A nanobody against a bacterial SH3 domain-containing protein

The nanobody covered a tryptophan-rich surface of strands and neighbouring loops on its target, an SH3 domain-containing protein from an unclassified Bacteroidota. All structures and outcomes here were computed, with no affinity measurements behind them.

Target: MMDRYITIKPWETNAPYHLELLANDLVQVAEKQPDKPEWKDWIWCHDSINSGWVPKHLIAILNNNTGKVLDNYSAKELSIGAGEVITGIQEYCGWVWSVNDESGEKGWLPEEILLKLSA

Starting nanobody: QVQLVESGGGSAQPGGSLRLSCAVSGSTSDILIMGWFRQAPGKQRELVARIDSIVRIINYADSVKGRFTISRDNGWNTVYLQSNSLKPEDSAVYYCNVVVSSDSPQNGDYYWGQGTQVTVSS

In silico complex, binder last:
């Protein structure tokens, strides 16, 4: 059963782009990744148009600077005001893939702005 | 915190050149992407060129390929846009952009300069 949350702070992405990946897509990866503890379970990828962080387990390293996408993935972040109700679909390393219950729009929200609602 | 200061804008004749510069200061150790966008009156802001510093790939808008060149210094403190064979259609406010890795945004933090005007006479 998916959990419901209320936002306790607004969240607004200022990114004009985000990755949209399909299974079996090829992406560019780097031999050396940024050494950031908060992103250690993520890998920075480029799909010939956009760049962004992808859950590390979704990328199979083929060789050199190329990875294969193992499942569909969207890096879209949800923009939302405080006090709004969302449904959380999946958590990954401090982020929740969410649905805005009013608009039906999907996107990542940081777990820190979410308060879980009682069932 | 990251601060961006653009320079090098101005007027040019068709076929002319301008070199835009963007000095980047502040917490620059975590820069992932550097780039240039532009916005003409009544139009949406559009990507012109960018460098992804991690995968080391450069992208250009189709409208500027072969005419514009993005480059950077080794320290990621300055990004340049060499704009050659200028056309009236290139007239716009040009914005420097950097994307840094931070604690919060999954797609990185986007920072924007205040913009520099490029005007190519018709």
């Amino acid at each position: 059963m998916m959990d419901r949350y209320i936002t306790i702070k607004p969240w607004e992405t200022n990114a004009p782009y985000h990755l949209e990946l399909l299974a079996n897509d090829l992406v560019q990866v780097a031999e050396k990744q940024p050494d950031k503890p908060e992103w250690k379970d993520w890998i920075w990828c480029h799909d010939s148009i956009n760049s962004g962080w992808v859950p590390k387990h979704l990328i199979a390293i083929l060789n050199n600077n190329t990875g294969k996408v193992l499942d569909n993935y969207s890096a879209k972040e949800l923009s939302i005001g405080a006090g709004e109700v969302i449904t959380g679909i999946q958590e990954y390393c401090g982020w929740v893939w969410s649905v805005n219950d009013e608009s039906g729009e999907k996107g990542w929200l940081p777990e820190e702005i979410l308060l879980k609602l009682s069932a | 915190q990251v601060q961006l200061v653009e320079s090098g804008g101005g007027s040019a004749q068709p076929g002319g050149s301008l070199r835009l510069s963007c000095a980047v200061s502040g917490s620059t150790s975590d820069i992932l992407i550097m780039g240039w966008f532009r916005q003409a009156p009544g139009k949406q802001r559009e990507l012109v060129a960018r460098i992804d510093s991690i995968v080391r790939i450069i992208n250009y808008a189709d409208s500027v390929k072969g005419r514009f060149t993005i480059s950077r210094d080794n320290g990621w403190n300055t990004v340049y846009l060499q704009s050659n064979s200028l056309k009236p259609e290139d007239s716009a406010v040009y914005y420097c952009n950097v994307v840094v890795s931070s604690d919060s945004p999954q797609n990185g933090d986007y920072y924007w300069g205040q913009g520099t005007q490029v005007t190519v006479s018709s």

Numbering runs sequentially along each chain, not by an antibody scheme. Each design was made by editing the reference, the best nanobody so far, and was compared with it.

The first design had valine in place of Ile54 in CDR2 and phenylalanine in place of Gln106 in CDR3. Ile54 had rested on target Pro34 and Trp44, while Gln106 lay against target Trp42, Glu77, Trp95 and Trp108 and hydrogen-bonded to Tyr73. Together the edits probably improved predicted binding, and this became the reference. Val54 kept the same partners. Phe106 traded the hydrogen bond for packing on Tyr73 and Ala75, plausibly suiting this aromatic pocket, though this design alone could not apportion credit.

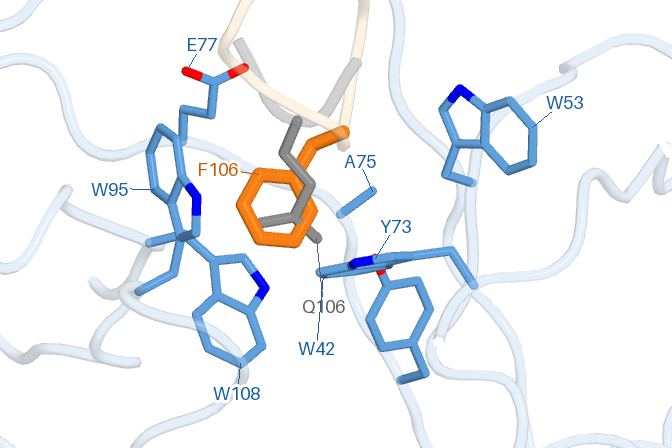
Phenylalanine (orange) in place of Gln106 (gray), among target residues (blue) including Trp42, Tyr73, Trp95 and Trp108. The close-ups each come from a single predicted structure, whose polar contacts are dashed; the text goes by what most predictions agree on, which may be fewer bonds.

Next came aspartate in place of Phe106, the ring occupying that pocket. The calculations suggested this may render the binder far less potent than the reference. No reliable pose emerged. A short, charged side chain would presumably fill the pocket poorly and be repelled by target Glu77.

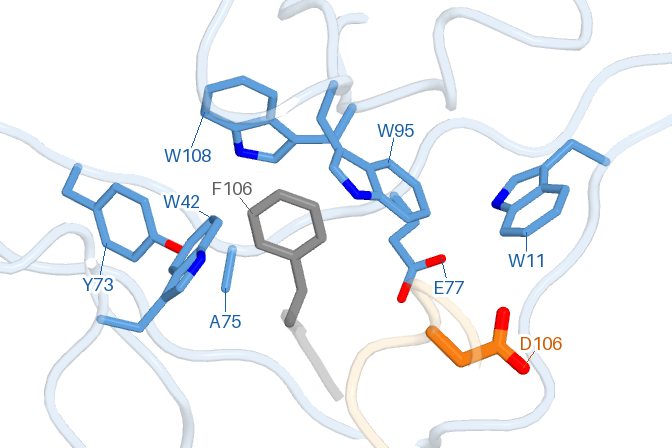
Aspartate in place of Phe106, overlaid on the earlier pose, with target Trp42, Glu77, Trp95 and Trp108.

The third design put tryptophan in place of Asp103, glutamine in place of Asp109 and lysine in place of Tyr110, all in CDR3. Asp103 had grazed target Trp39 and Trp95, and Asp109 target Asn14. Tyr110 lay on target Ala15 and Pro16, its backbone hydrogen-bonded to Asn14. With these edits, the binder likely ranked far below the reference in predicted binding. Its placement was uncertain. Losing the ring over Pro16 may have mattered, but no edit could be singled out.

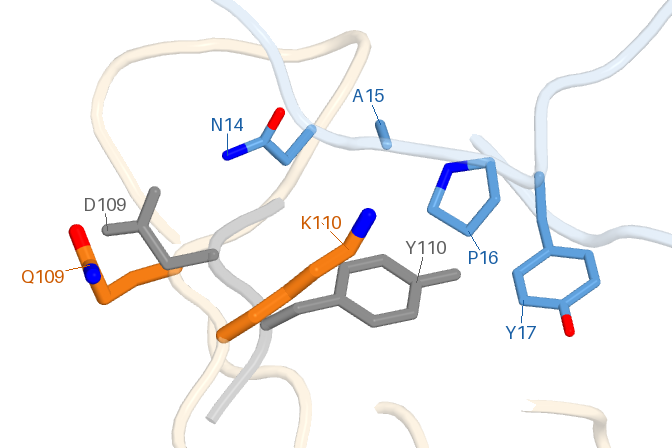
Lysine in place of Tyr110 and glutamine in place of Asp109, near target Asn14, Ala15, Pro16 and Tyr17.

The fourth tried tryptophan in place of Tyr110, over the same target Ala15 and Pro16. Predicted affinity stood above that of the reference, and the edit was kept. The indole also reached target Tyr17, and binder Pro105 gained a backbone hydrogen bond to target Trp53. The broader ring apparently outweighed the loss of its backbone bond to Asn14 and of some framework contacts with Pro16 and Tyr17.

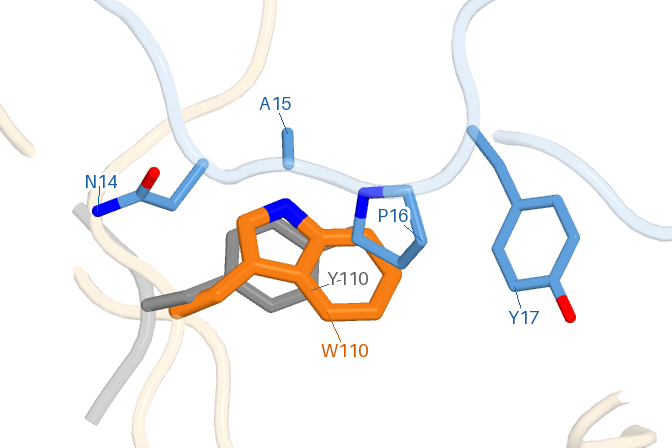
Tryptophan in place of Tyr110, beside target Ala15, Pro16 and Tyr17.

The fifth restored isoleucine in place of Val54, which sat on target Pro34 and Trp44. In the prediction, the binder roughly matched the reference, which was retained. Isoleucine touched the same residues, so either branched side chain seemed adequate, pointing to Phe106 as the source of the first gain.

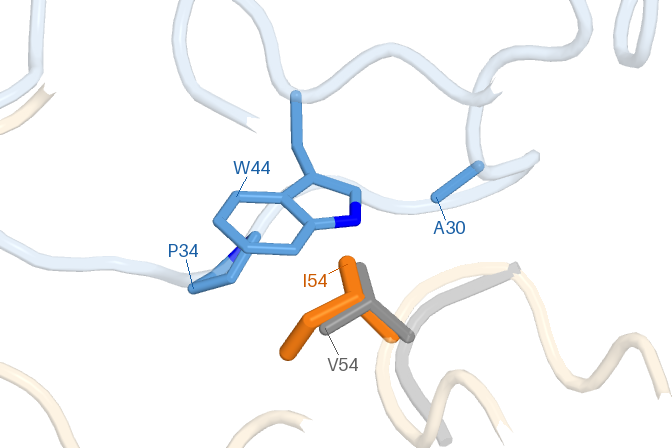
Isoleucine in place of Val54, beside target Pro34 and Trp44.

The sixth had arginine in place of Asp52, a CDR2 residue that packed on target Trp44 and hydrogen-bonded to it and Ser51. The model said this greatly weakened the interface, and it gave no trustworthy pose. Arginine is much longer and donates hydrogen bonds where aspartate accepts them, so it probably could not fit this polar site.

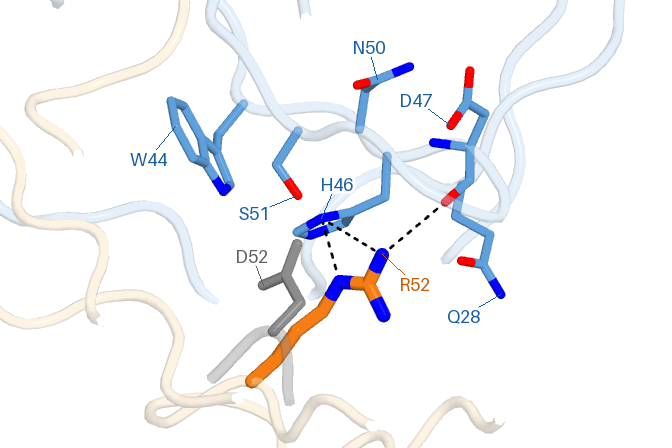
Arginine in place of Asp52, near target Trp44, His46 and Ser51.

The seventh put glycine in place of Pro105, which nestled among target Trp39, Trp42, Trp53 and Trp95. This probably impaired predicted binding. Glycine only brushed the tryptophans and lost the backbone bond to Trp53, while binder Ser104 let go of target Glu77 and Trp95. Proline likely supplied both a packing surface and a stiff loop.

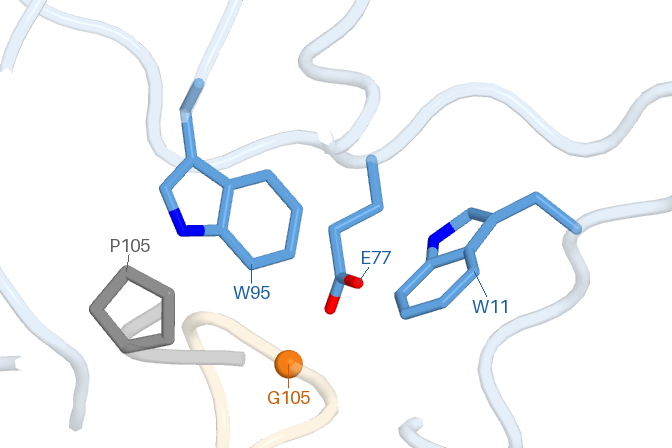
Glycine in place of Pro105, with the old binder overlaid on the new pose, near target Trp11, Glu77 and Trp95.

The eighth tried tyrosine in place of Phe106, in the pocket lined by target aromatics, Ala75 and Glu77. By the prediction, this may render the binder far less potent than the reference. The ring kept its aromatic neighbours but left Glu77, and binder Asn107 lost its hydrogen bond to that glutamate. Perhaps the hydroxyl was hard to accommodate, though the contacts hardly explained so large a drop.

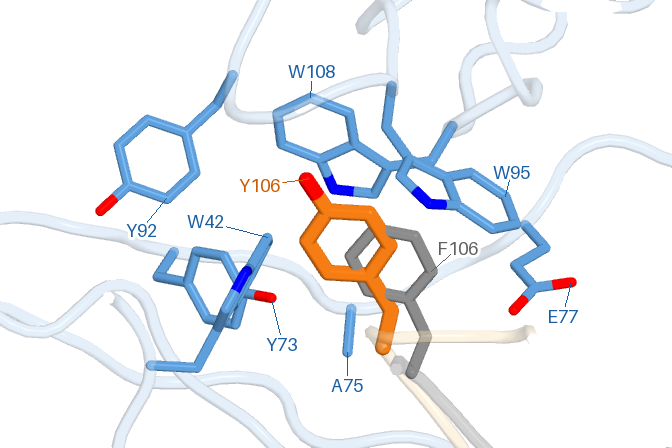
Tyrosine in place of Phe106, with target Trp42, Tyr73, Glu77, Trp95 and Trp108.

The ninth had aspartate in place of Asn107, which touched target Ala15 and hydrogen-bonded to Glu77 and the Ala75 backbone. The binder likely ranked below the reference in modelled binding. Aspartate found a hydrogen bond to target Thr13 but lost the one to Ala75 and brought a negative charge close to Glu77. The amide probably served as a donor that a carboxylate could not replace.

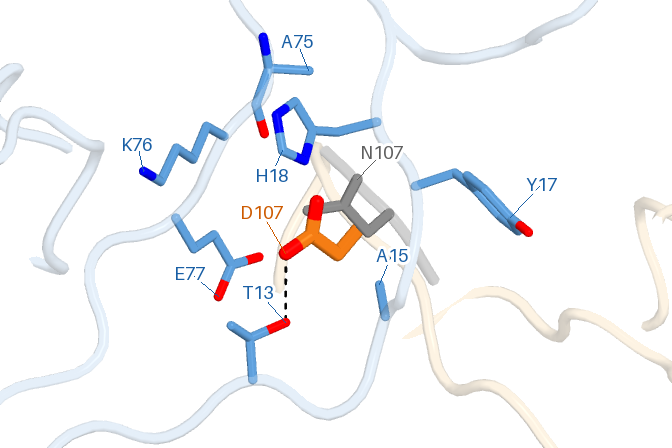
Aspartate in place of Asn107, near target Thr13, Ala15, Ala75 and Glu77.

The tenth put tyrosine in place of Leu32, a CDR1 residue leaning on target Trp44. Computed affinity stood above that of the reference, and this design took over. Tyrosine kept Trp44, packed on target Asp35 and hydrogen-bonded to Asp35 and Trp53. Its ring and hydroxyl seemed to suit a patch that was both aromatic and polar.

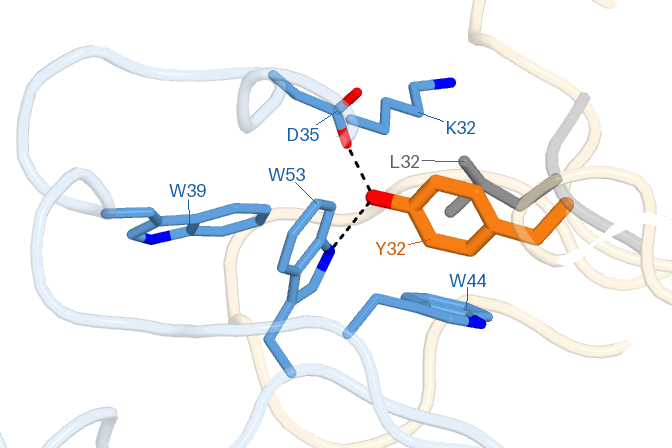
Tyrosine in place of Leu32, with target Asp35, Trp44 and Trp53.

The eleventh had threonine in place of Val55, which in CDR2 touched target Val29, Ala30 and His46. The binder was predicted to match the reference, and the edit was not kept. Threonine hydrogen-bonded to His46 but left Val29 and Ala30, and binder Asp52 lost its own bond to His46, so gains and losses perhaps cancelled.

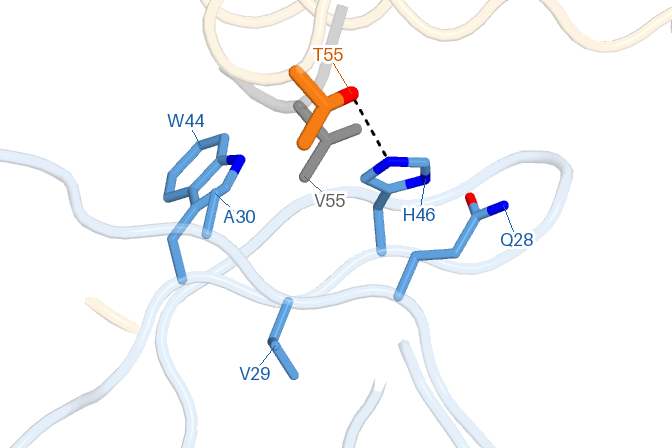
Threonine in place of Val55, near target Val29, Ala30 and His46.

The twelfth combined glycine in place of Asp103, alanine in place of Ser104 and tryptophan in place of Phe106. Asp103 by then formed a salt bridge with target Lys36, Ser104 touched target Trp11 and Trp95 and hydrogen-bonded to Glu77, and Phe106 occupied its pocket. The model said the edits greatly weakened the interface. Trp106 kept the pocket contacts and bonded to Tyr73, but the polar links from positions 103 and 104 vanished, as did the hydrogen bonds of binder Tyr32. These losses or the bulkier ring could have been responsible.

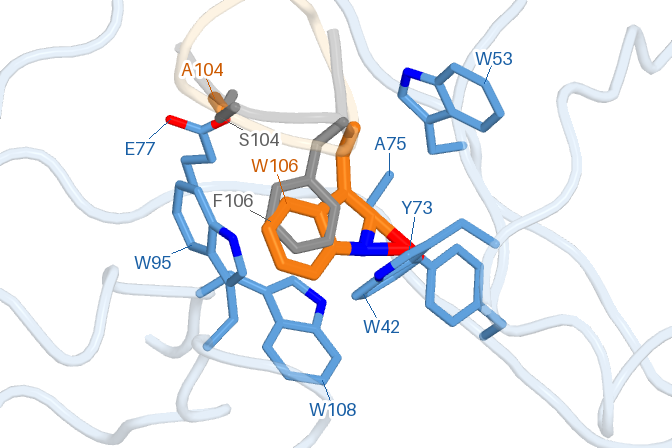
Tryptophan in place of Phe106 and alanine in place of Ser104, with target Tyr73, Glu77, Trp95 and Trp108.

The thirteenth paired tyrosine in place of Phe106 with methionine in place of Asn107. The former residue sat in the aromatic pocket, and the latter touched target Ala15 and His18 and bonded to Ala75 and Glu77. The pair probably impaired predicted binding severely, leaving no dependable pose. Tyrosine had already fared badly alone, so methionine's share was unclear.

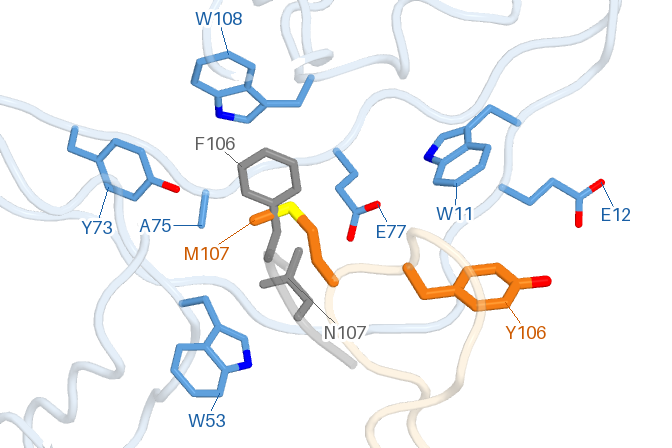
Tyrosine in place of Phe106 and methionine in place of Asn107, overlaid on the earlier pose, near target Tyr73, Ala75, Glu77 and Trp108.

The fourteenth tried isoleucine in place of Phe106, again amid the target's tryptophans, Tyr73 and Ala75. In the model, this may render the binder less potent than the reference. Isoleucine picked up target Trp39 and Trp53 but lost Tyr73 and Ala75, and binder Tyr32 lost its hydrogen bonds. Hydrophobicity alone apparently could not replace a flat ring's reach.

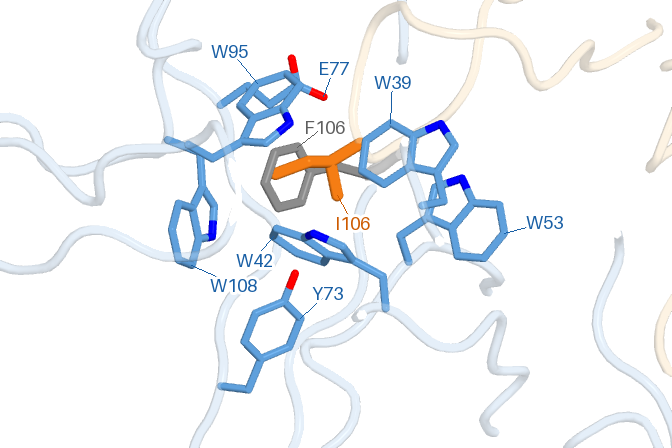
Isoleucine in place of Phe106, with target Trp39, Trp42, Trp53, Tyr73 and Trp95.

The fifteenth had valine in place of Ile33, isoleucine in place of Val54 and threonine in place of Val55. Ile33, in CDR1, had skimmed target Ser51, Val54 lay on target Lys32 and Trp44, and Val55 on target Val29, Ala30 and His46. The binder likely ranked above the reference in predicted binding, and replaced it. Val33 remained peripheral, Ile54 reached Pro34, and Thr55 bonded to His46 while keeping Val29 and Ala30. Binder Asp30 gained a salt bridge to target Lys36, though Tyr32 left Asp35. Both CDR2 edits had been neutral separately and Val33 was never tried alone, so the source of the gain stayed unresolved.

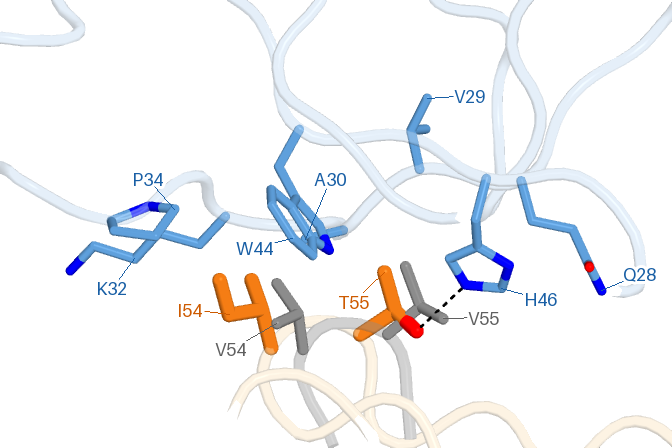
Threonine in place of Val55 and isoleucine in place of Val54, with target Val29, Ala30, Pro34, Trp44 and His46.

That design was the best overall, with a confidently modelled interface and far better predicted binding than the start. It differed by Tyr32, Val33, Thr55, Phe106 and Trp110.

Final nanobody: QVQLVESGGGSAQPGGSLRLSCAVSGSTSDIYVMGWFRQAPGKQRELVARIDSITRIINYADSVKGRFTISRDNGWNTVYLQSNSLKPEDSAVYYCNVVVSSDSPFNGDWYWGQGTQVTVSS

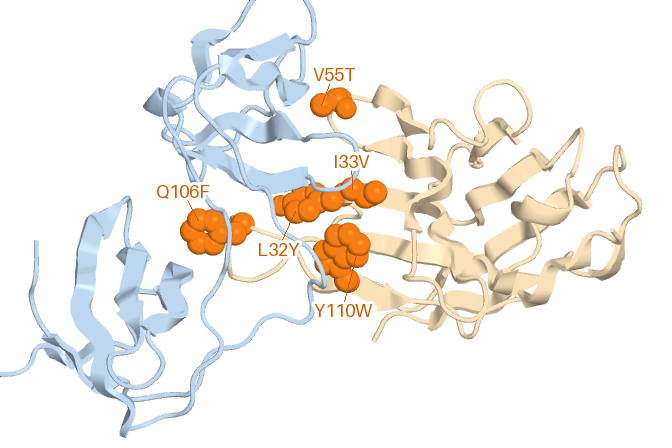
The final complex, with the target pale blue, the binder pale orange and side chains differing from the start as orange spheres.

The predictions favored a CDR3 with phenylalanine at 106 in the target's aromatic pocket, proline at 105 among its tryptophans, asparagine at 107 beside its Glu77, and tryptophan at 110 across its Ala15 to Tyr17 stretch. Around target Trp44, they favored tyrosine at binder position 32, aspartate at 52 and either valine or isoleucine at 54, with valine or threonine at 55 against target His46. They disfavored aspartate at 106 or 107, tyrosine or isoleucine at 106, glycine at 105 and arginine at 52.